# Minibinder mutations at the surface of GreA

A phenylalanine on a β-strand marks this site on the transcription elongation factor GreA, where nonpolar side chains lie among charged ones. The binder is a helical protein of 87 residues. All structures and binding effects described here are predicted by computation, and none is measured.

Target sequence: MLEEIRTKIEQEISKLMHELNVELPVRIKIAMEHGDLRENAEFKAAKERQAFVEARLDHLTTRMTELSKIDLSDLSYDRVGFGSRVKIHDVELEEDFNFTITAGDFIDLDAGQVSLESPIGRGLLGAKEGEDVTINLPAGKRLYKVLAVSTLPQQLED

Starting binder: SLSPAEIREIQALLKLVMMKRLKYSEADADRIIGGLSNQRHELAAAYMDQFRRRLAARLGVPDPAGVATREQIEAETEMFILFFVPQ

Backbone model:
Amino acid sequence: MLEEIRTKIEQEISKLMHELNVELPVRIKIAMEHGDLRENAEFKAAKERQAFVEARLDHLTTRMTELSKIDLSDLSYDRVGFGSRVKIHDVELEEDFNFTITAGDFIDLDAGQVSLESPIGRGLLGAKEGEDVTINLPAGKRLYKVLAVSTLPQQLED
Amino acid sequence: SLSPAEIREIQALLKLVMMKRLKYSEADADRIIGGLSNQRHELAAAYMDQFRRRLAARLGVPDPAGVATREQIEAETEMFILFFVPQ
Repeated sequence: MLEEIRTKIEQEISKLMHELNVELPVRIKIAMEHGDLRENAEFKAAKERQAFVEARLDHLTTRMTELSKIDLSDLSYDRVGFGSRVKIHDVELEEDFNFTITAGDFIDLDAGQVSLESPIGRGLLGAKEGEDVTINLPAGKRLYKVLAVSTLPQQLED
Repeated sequence: SLSPAEIREIQALLKLVMMKRLKYSEADADRIIGGLSNQRHELAAAYMDQFRRRLAARLGVPDPAGVATREQIEAETEMFILFFVPQ
């Protein structure tokens, strides 16, 4: 789990660094050497991409630093935390949801990942299997029943 | 990927649902959407791609455009905000 997230971030950083240091300088140089309206549009597009890549690298680097601070020995054995697989019942919708609590940078919907900093993620943090959780929204309270919890420490023992 | 106009439409949909269905104040909705501001173009695209895939799966179709009702779109947007939007 955590190693997989670190690897995905490292791979994205590597791809972006290559684009920033190799591909974009070439695009910008070529655009500057032409003096027509298309060159202006291509130069602008390349500069916009460059700014995005720089901002994304800064964000991902910050995220890597945050991940390095996670101490697996401090994770609760039986309460929802980072990496927990959780099943809940939404009382209002009368529906069940299964998901994994993770960082918000690389949410994979096909893997059922949910942001730790979302309303649901924050509301479930520290909950035990069998507890009721109330999430307070401006529209009112939302009640969820925690049907099952498999924490990251529990997953590592199996 | 997404044009600036498409990104503004996505943000308007998020803001509408935050205020209409979740009863967030305009200031809170703007703050939450603004918290994505330095990655607006790319994060908005990533959220929208996740949203489209989720809606398509729920409706049982490969492309929800032209199939989903307004109410279905707003309901899925609400779930997206609650599960996936950092606040």

Each candidate derives from the parent, the best design so far. Mutated residues always belong to the binder, and the partners they contact belong to GreA.

## Candidate 1

Lys23Tyr, Gln39Leu and Leu82Lys modify the starting design. Lys23 rests on Pro138 and Ala139, Gln39 has no steady partner, and Leu82, in helix 4, lies against Pro119 and Leu137.

Computed binding goes down sharply, and no reliable pose emerges. A charge on the nonpolar surface beneath Leu82 is one plausible cause.

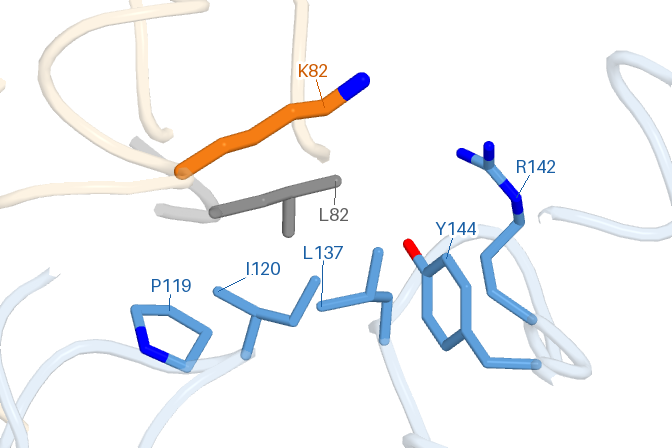
Leu82Lys is shown with the old side chain gray, the new one orange, and target residues including Pro119 and Leu137 blue. The close-ups each come from a single predicted structure, whose polar contacts are dashed; a bond that most other predictions lack is treated as absent in the text.

## Candidate 2

Tyr24Val, Gln39Asn and Gln50Ile alter a loop and helix 3. Tyr24 contacts Pro138, Gln39 is free, and Gln50 contacts Leu109.

Computed binding falls a long way. Asn39 hydrogen-bonds to His59 and Asp105, and Ile50 retains Leu109, but Val24 only grazes Pro138 and binder Phe84 leaves target Val114. The lost packing may outweigh the new polar contacts.

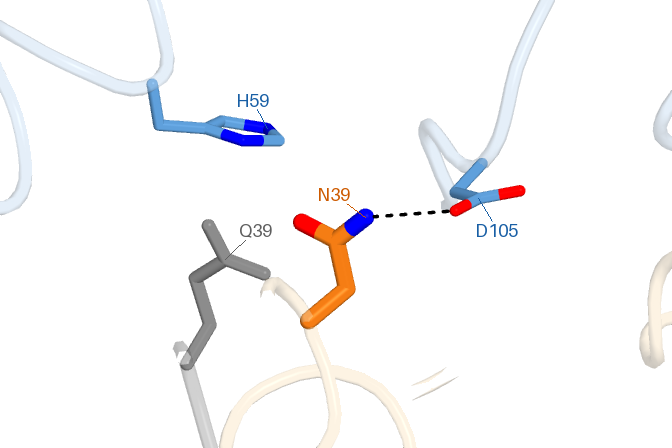
Gln39Asn appears with target His59 and Asp105.

## Candidate 3

Leu22Gly, Gln50Leu and Phe83Lys span three helices. Leu22 shares a backbone hydrogen bond with Ala139, Gln50 touches Leu109, and Phe83 sits among Phe97, Phe99, Val114 and Ile120.

The result is a large drop in computed binding, with the binder's placement uncertain. Lysine probably suits the hydrophobic cluster poorly, and glycine may loosen helix 1.

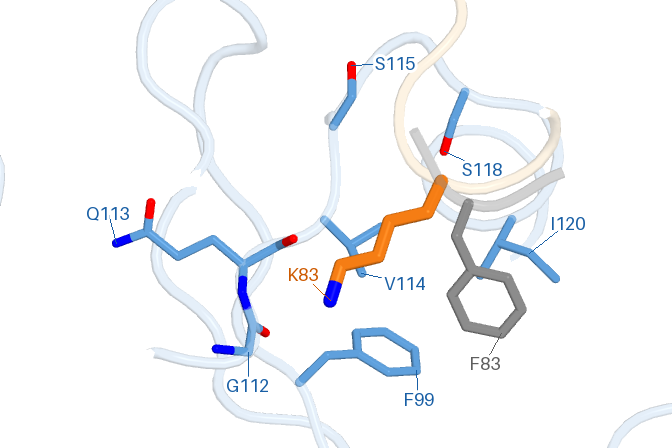
Phe83Lys is overlaid on the parent's pose near target Phe99, Val114 and Ile120.

## Candidate 4

Ile81Tyr, Phe83Leu and Pro86Tyr cluster near the C-terminus. Ile81 brushes Pro119, Phe83 occupies the hydrophobic cluster, and Pro86 skims Ser115, Glu117 and Ser118.

Computed binding goes far down, leaving no dependable pose. Leucine may fill the cluster less well than phenylalanine, although either tyrosine could be responsible.

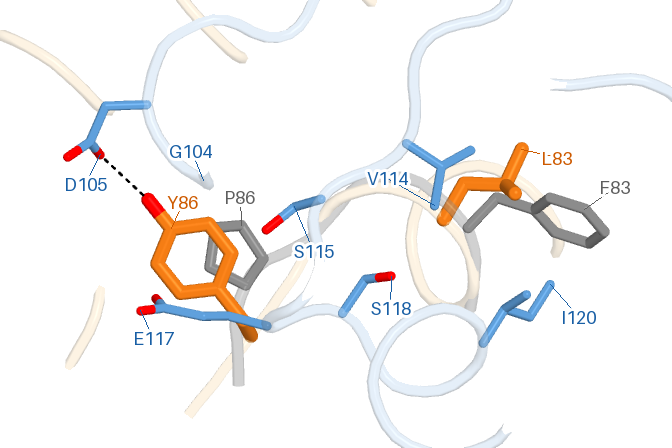
Phe83Leu and Pro86Tyr appear with target Val114, Ser115, Glu117 and Ile120.

## Candidate 5

Gln39Arg and Arg70Glu replace residues without steady partners, while Phe84Asn removes a ring lying on Leu109 and Val114.

Computed binding goes up, and this candidate becomes the parent. Arg39 lies against Asp105 and Phe106, Glu70 stays free, and Asn84 makes only glancing contacts. Elsewhere, binder Ser37 hydrogen-bonds to Asp105, binder Arg40 bonds to the Gly104 backbone, and binder Leu43 reaches Ile107. Salt bridges to target Asp110 and Glu95 disappear. Closer engagement of the acidic Asp105 loop may explain the gain, but no single mutation can take the credit.

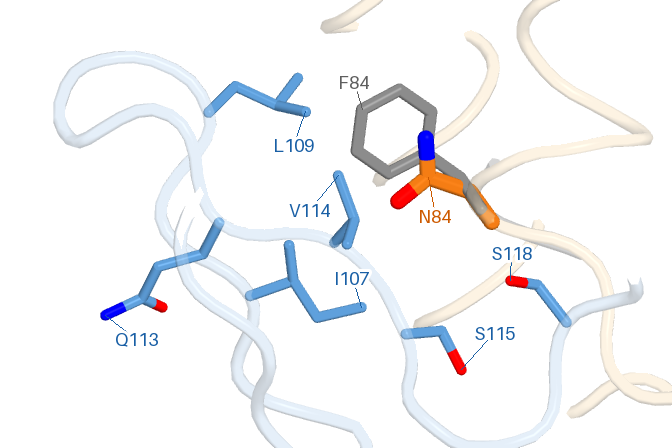
Phe84Asn appears with target Ile107, Leu109 and Val114.

## Candidate 6

Leu43Trp, Gln50Met and Pro86Leu modify the new parent. There, Leu43 contacts Ile107 and Leu109, Gln50 hydrogen-bonds to Asp110, and Pro86 rests on Glu117.

Computed binding drops steeply, and the complex cannot be modelled with confidence. Tryptophan may crowd its neighbours, and methionine cannot reproduce the amide's hydrogen bond.

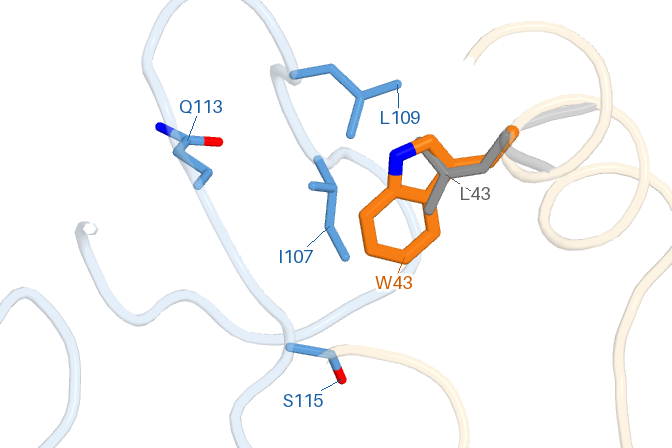
Leu43Trp is overlaid on the parent's pose near target Ile107 and Leu109.

## Candidate 7

Leu22Ala, Asn84Phe and Pro86Ile come next. Leu22 bonds to the Ala139 backbone, Asn84 lightly touches the Val114 region, and Pro86 contacts Glu117.

A large fall in computed binding follows, without a trustworthy pose. Since the starting interface accommodates Phe84, the other two mutations are likelier causes.

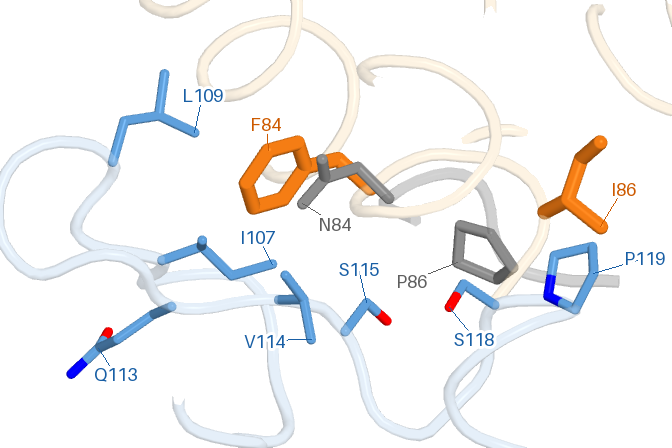
Asn84Phe and Pro86Ile are overlaid on the parent's pose near target Leu109, Val114 and Pro119.

## Candidate 8

This candidate combines Leu22Ile, Arg40Val and Phe83Asp. Leu22 bonds to Ala139, while Arg40 forms a salt bridge with Asp105 and hydrogen bonds with Gly104 and Ser115. Phe83 nestles against Phe99, Val114 and Ile120.

Computed binding goes down heavily, and the pose is unresolved. Burying a carboxylate and removing a salt bridge are both likely to be costly.

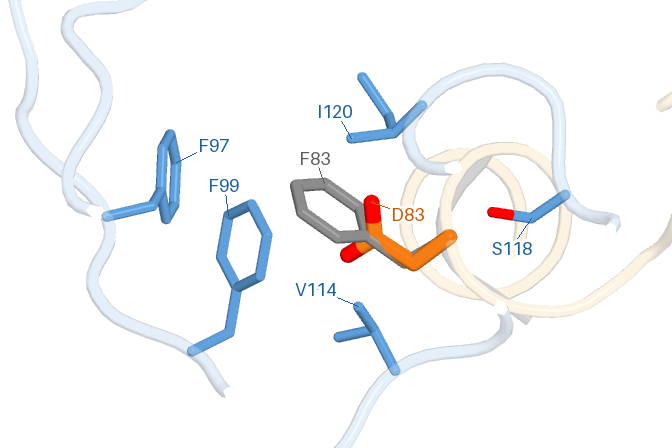
Phe83Asp is overlaid on the parent's pose near target Phe97, Phe99 and Ile120.

## Candidate 9

Lys23Phe, Gln50Met and Leu82Tyr replace three interface residues. Lys23 contacts Pro138 and Ala139, Gln50 bonds to Asp110, and Leu82 covers Pro119 and Leu137.

Computed binding ends far below the parent's, and the binder shifts. Phe23 keeps the same partners, Met50 disengages, and Tyr82 trades Pro119 for packing and a hydrogen bond with Arg142. Binder Ser37 and Arg40 lose their bonds to the Asp105 loop, which may account for the decline.

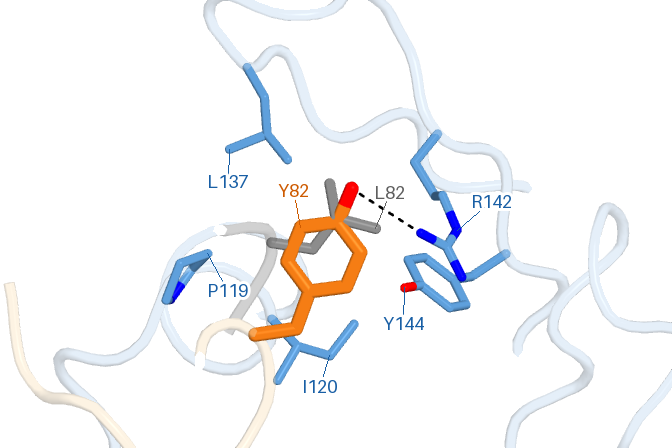
Leu82Tyr appears with target Pro119, Leu137 and Arg142.

## Candidate 10

Tyr24Leu, Arg40Tyr and Phe83Gln change the residues facing Pro138, the Asp105 loop and the hydrophobic cluster, respectively.

Computed binding declines steeply, with no reliable placement. Even an uncharged polar group may be unsuitable at position 83, though the loss of Arg40 confounds that reading.

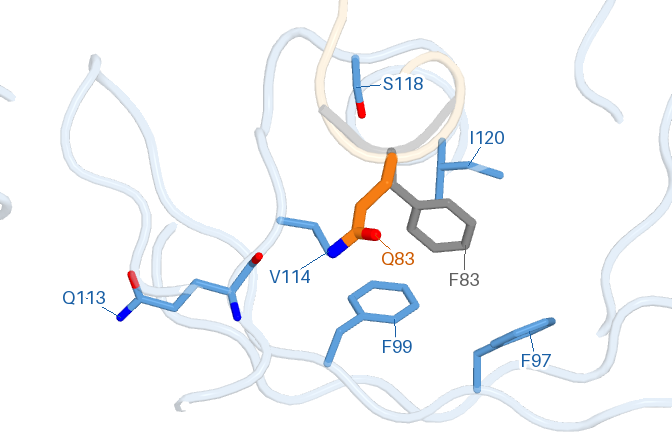
Phe83Gln is overlaid on the parent's pose near target Phe99, Val114 and Ile120.

## Candidate 11

Arg40Met is paired with Pro86Thr. Arg40 bonds to Gly104, Asp105 and Ser115, and Pro86 leans on Glu117.

The pair sends computed binding far down. In a shifted pose, Thr86 still touches Glu117, whereas Met40 has no steady partner. Methionine is long but lacks arginine's charge and hydrogen-bond donors, which probably matters here. Removing proline may also loosen the tail.

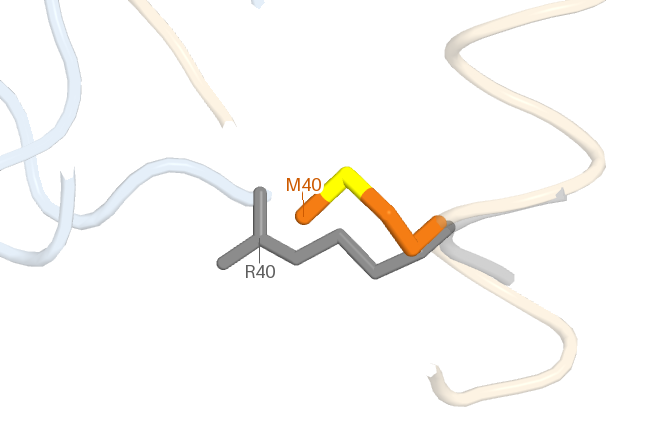
Arg40Met is shown with the parent overlaid on the new pose and no target residue close enough to draw.

## Candidate 12

Leu22Ile, Arg40Gln and Phe83Glu revisit the positions contacting Ala139, the Asp105 loop and the hydrophobic cluster.

Computed binding goes down by a wide margin, and no clear pose forms. The likely reasons are that glutamine cannot make the salt bridge and that glutamate brings charge into nonpolar surroundings.

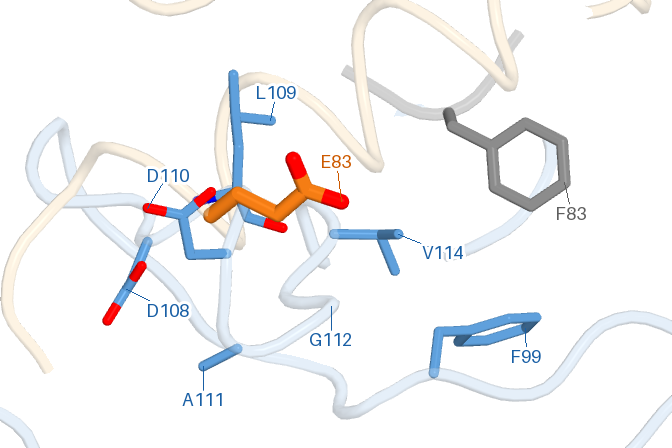
Phe83Glu is overlaid on the parent's pose near target Phe99, Leu109 and Val114.

## Candidate 13

Leu43Phe, Tyr47Asn and Glu78Ala affect helices 3 and 4. Leu43 contacts Ile107 and Leu109, Tyr47 also covers Leu109, and Glu78 forms a salt bridge with Arg142.

There is a large decrease in computed binding. The binder moves, with Phe43 now against Asp105 and Phe106, Asn47 making faint contacts and Ala78 unengaged. Hydrogen bonds from binder Ser37 to Asp105 and from binder Arg40 to Gly104 vanish. Both disturbed packing and the missing salt bridge could contribute.

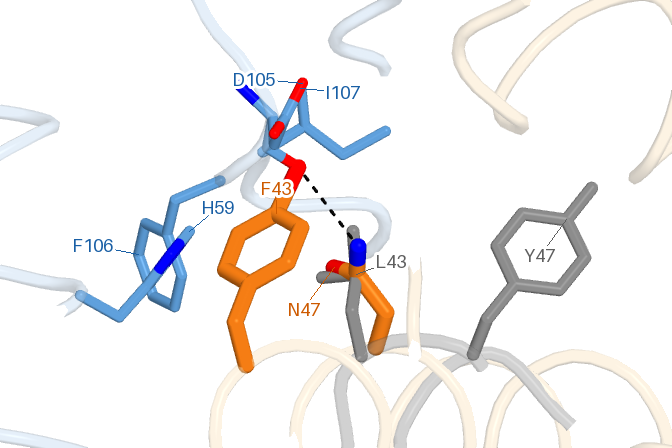
Leu43Phe and Tyr47Asn appear near target Asp105, Phe106 and Ile107, with the parent overlaid on the new pose.

## Candidate 14

Arg40Thr and Glu78Trp replace the residues that pair with Asp105 and Arg142.

Computed binding falls sharply, and the binder's position becomes uncertain. Neither replacement can form a salt bridge, suggesting that one or both charge pairs help to orient the binder.

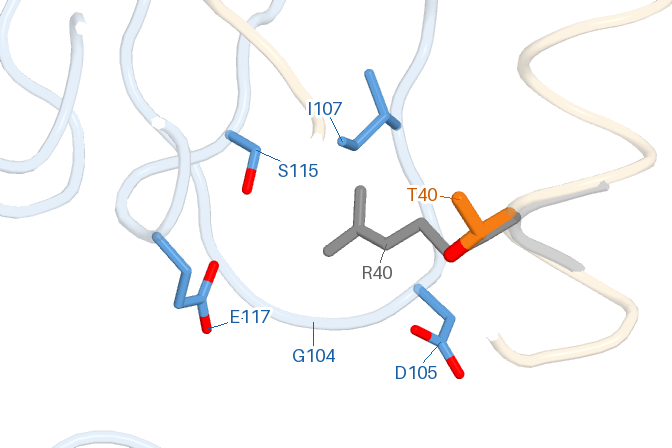
Arg40Thr is overlaid on the parent's pose near target Gly104, Asp105 and Ser115.

## Candidate 15

His41Tyr accompanies Asn84His. His41, in helix 3, has no steady partner, and Asn84 only skims Ile107, Val114 and their neighbours.

Computed binding rises, making this candidate the parent. His84 settles against Val114, binder Met79 gains contact with Leu93, and Tyr41 remains off the interface. A ring at position 84 probably fills the space better than asparagine, although an indirect effect of Tyr41 is possible.

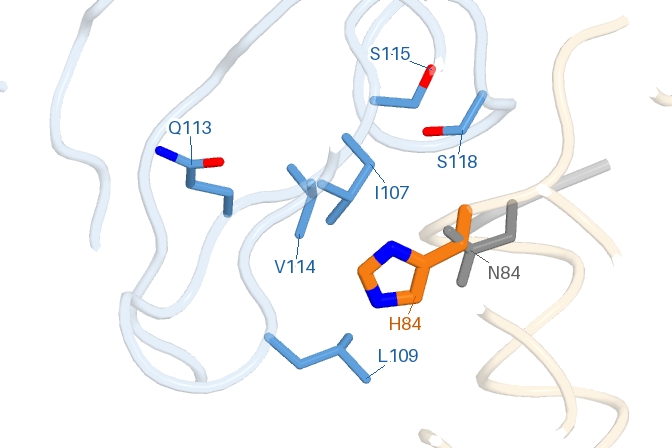
Asn84His appears with target Ile107, Leu109 and Val114.

## Candidate 16

Ala5Glu, Arg39Gln and His84Phe are introduced together. Ala5 has no steady partner, Arg39 contacts Asp105 and Phe106, and His84 touches Val114.

With these mutations computed binding goes up, and all three are carried forward. Phe84 spans Ile107, Leu109 and Val114, Gln39 keeps Asp105, and Glu5 is free. The larger, nonpolar ring plausibly suits this aliphatic patch, though its effect is not isolated. Arginine appears dispensable at position 39.

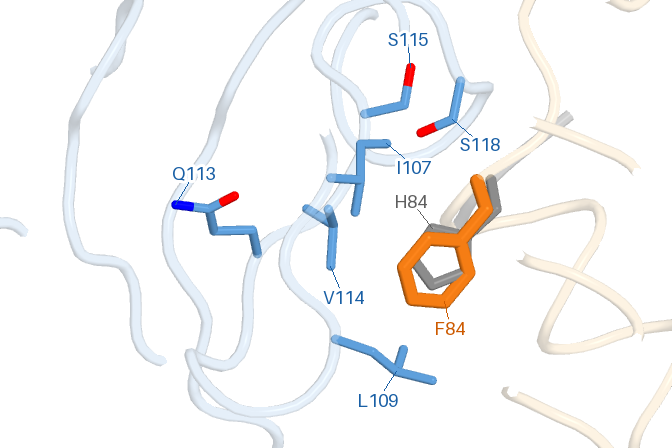
His84Phe appears with target Ile107, Leu109 and Val114.

## Candidate 17

Leu22Gly, Lys23Arg and Gln87Lys alter the end of helix 1, the following loop and the C-terminus. Leu22 bonds to Ala139, Lys23 contacts Pro138 and Ala139, and Gln87 touches Pro119 while bonding to the Glu117 backbone.

Computed binding goes down markedly, with no dependable pose. The contacts offer no clear explanation, although glycine may destabilize the helix.

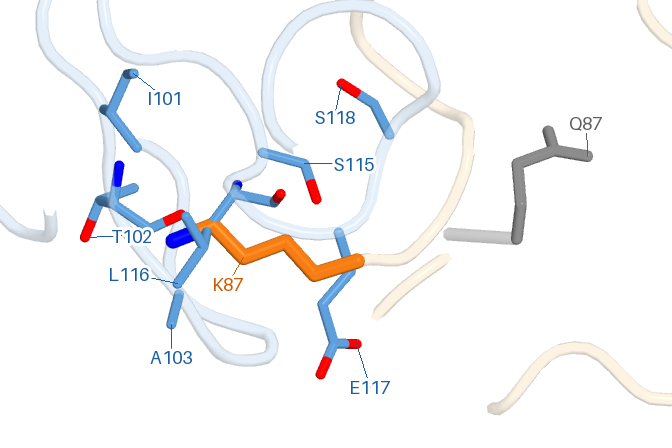
Gln87Lys is overlaid on the parent's pose near target Ser115, Glu117 and Ser118.

## What GreA wants from a binder

Candidate 16 is the best design overall, with computed binding far above the start and a confidently predicted interface.

Final binder: SLSPEEIREIQALLKLVMMKRLKYSEADADRIIGGLSNQRYELAAAYMDQFRRRLAARLGVPDPAGVATEEQIEAETEMFILFFVPQ

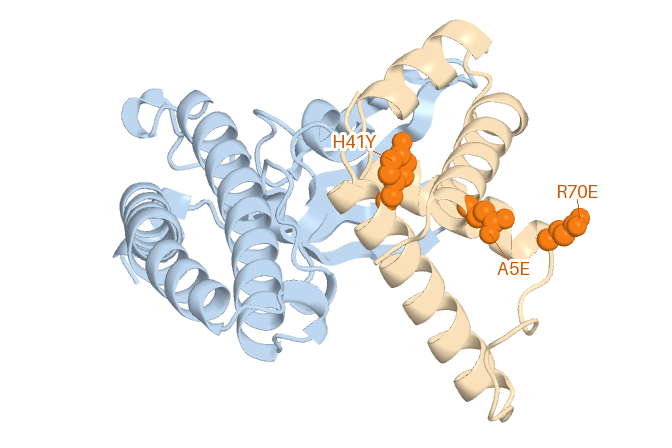
The final complex shows GreA in pale blue and the binder in pale orange, with side chains that differ from the start as orange spheres.

Because positions 39 and 84 revert, the net mutations are Ala5Glu, His41Tyr and Arg70Glu. None steadily touches GreA, so their own contacts do not explain the gain. They may act indirectly, through the binder's conformation or overall charge.

The predictions favor a hydrophobic core on helix 4: Phe83 among target Phe97, Phe99, Val114 and Ile120, Phe84 across the Leu109 patch, Leu82 against Pro119 and Leu137, and Met79 against Leu93 and Phe97. Binder Leu43 and Tyr47 extend this surface. Around it, they favor complementary polar groups, with binder Arg40 and Ser37 meeting Asp105, Gln50 meeting Asp110, and Glu78 meeting Arg142. Binder residues 22 to 24 hold the target's Pro138 and Ala139.

The predictions disfavor polar or smaller side chains at position 83, lysine or tyrosine at 82, aromatic bulk at 43, loss of charge at 40 or 78, and replacement of Leu22, Tyr24, Gln50 or Pro86. Every candidate carries multiple mutations, so each of these preferences remains an inference.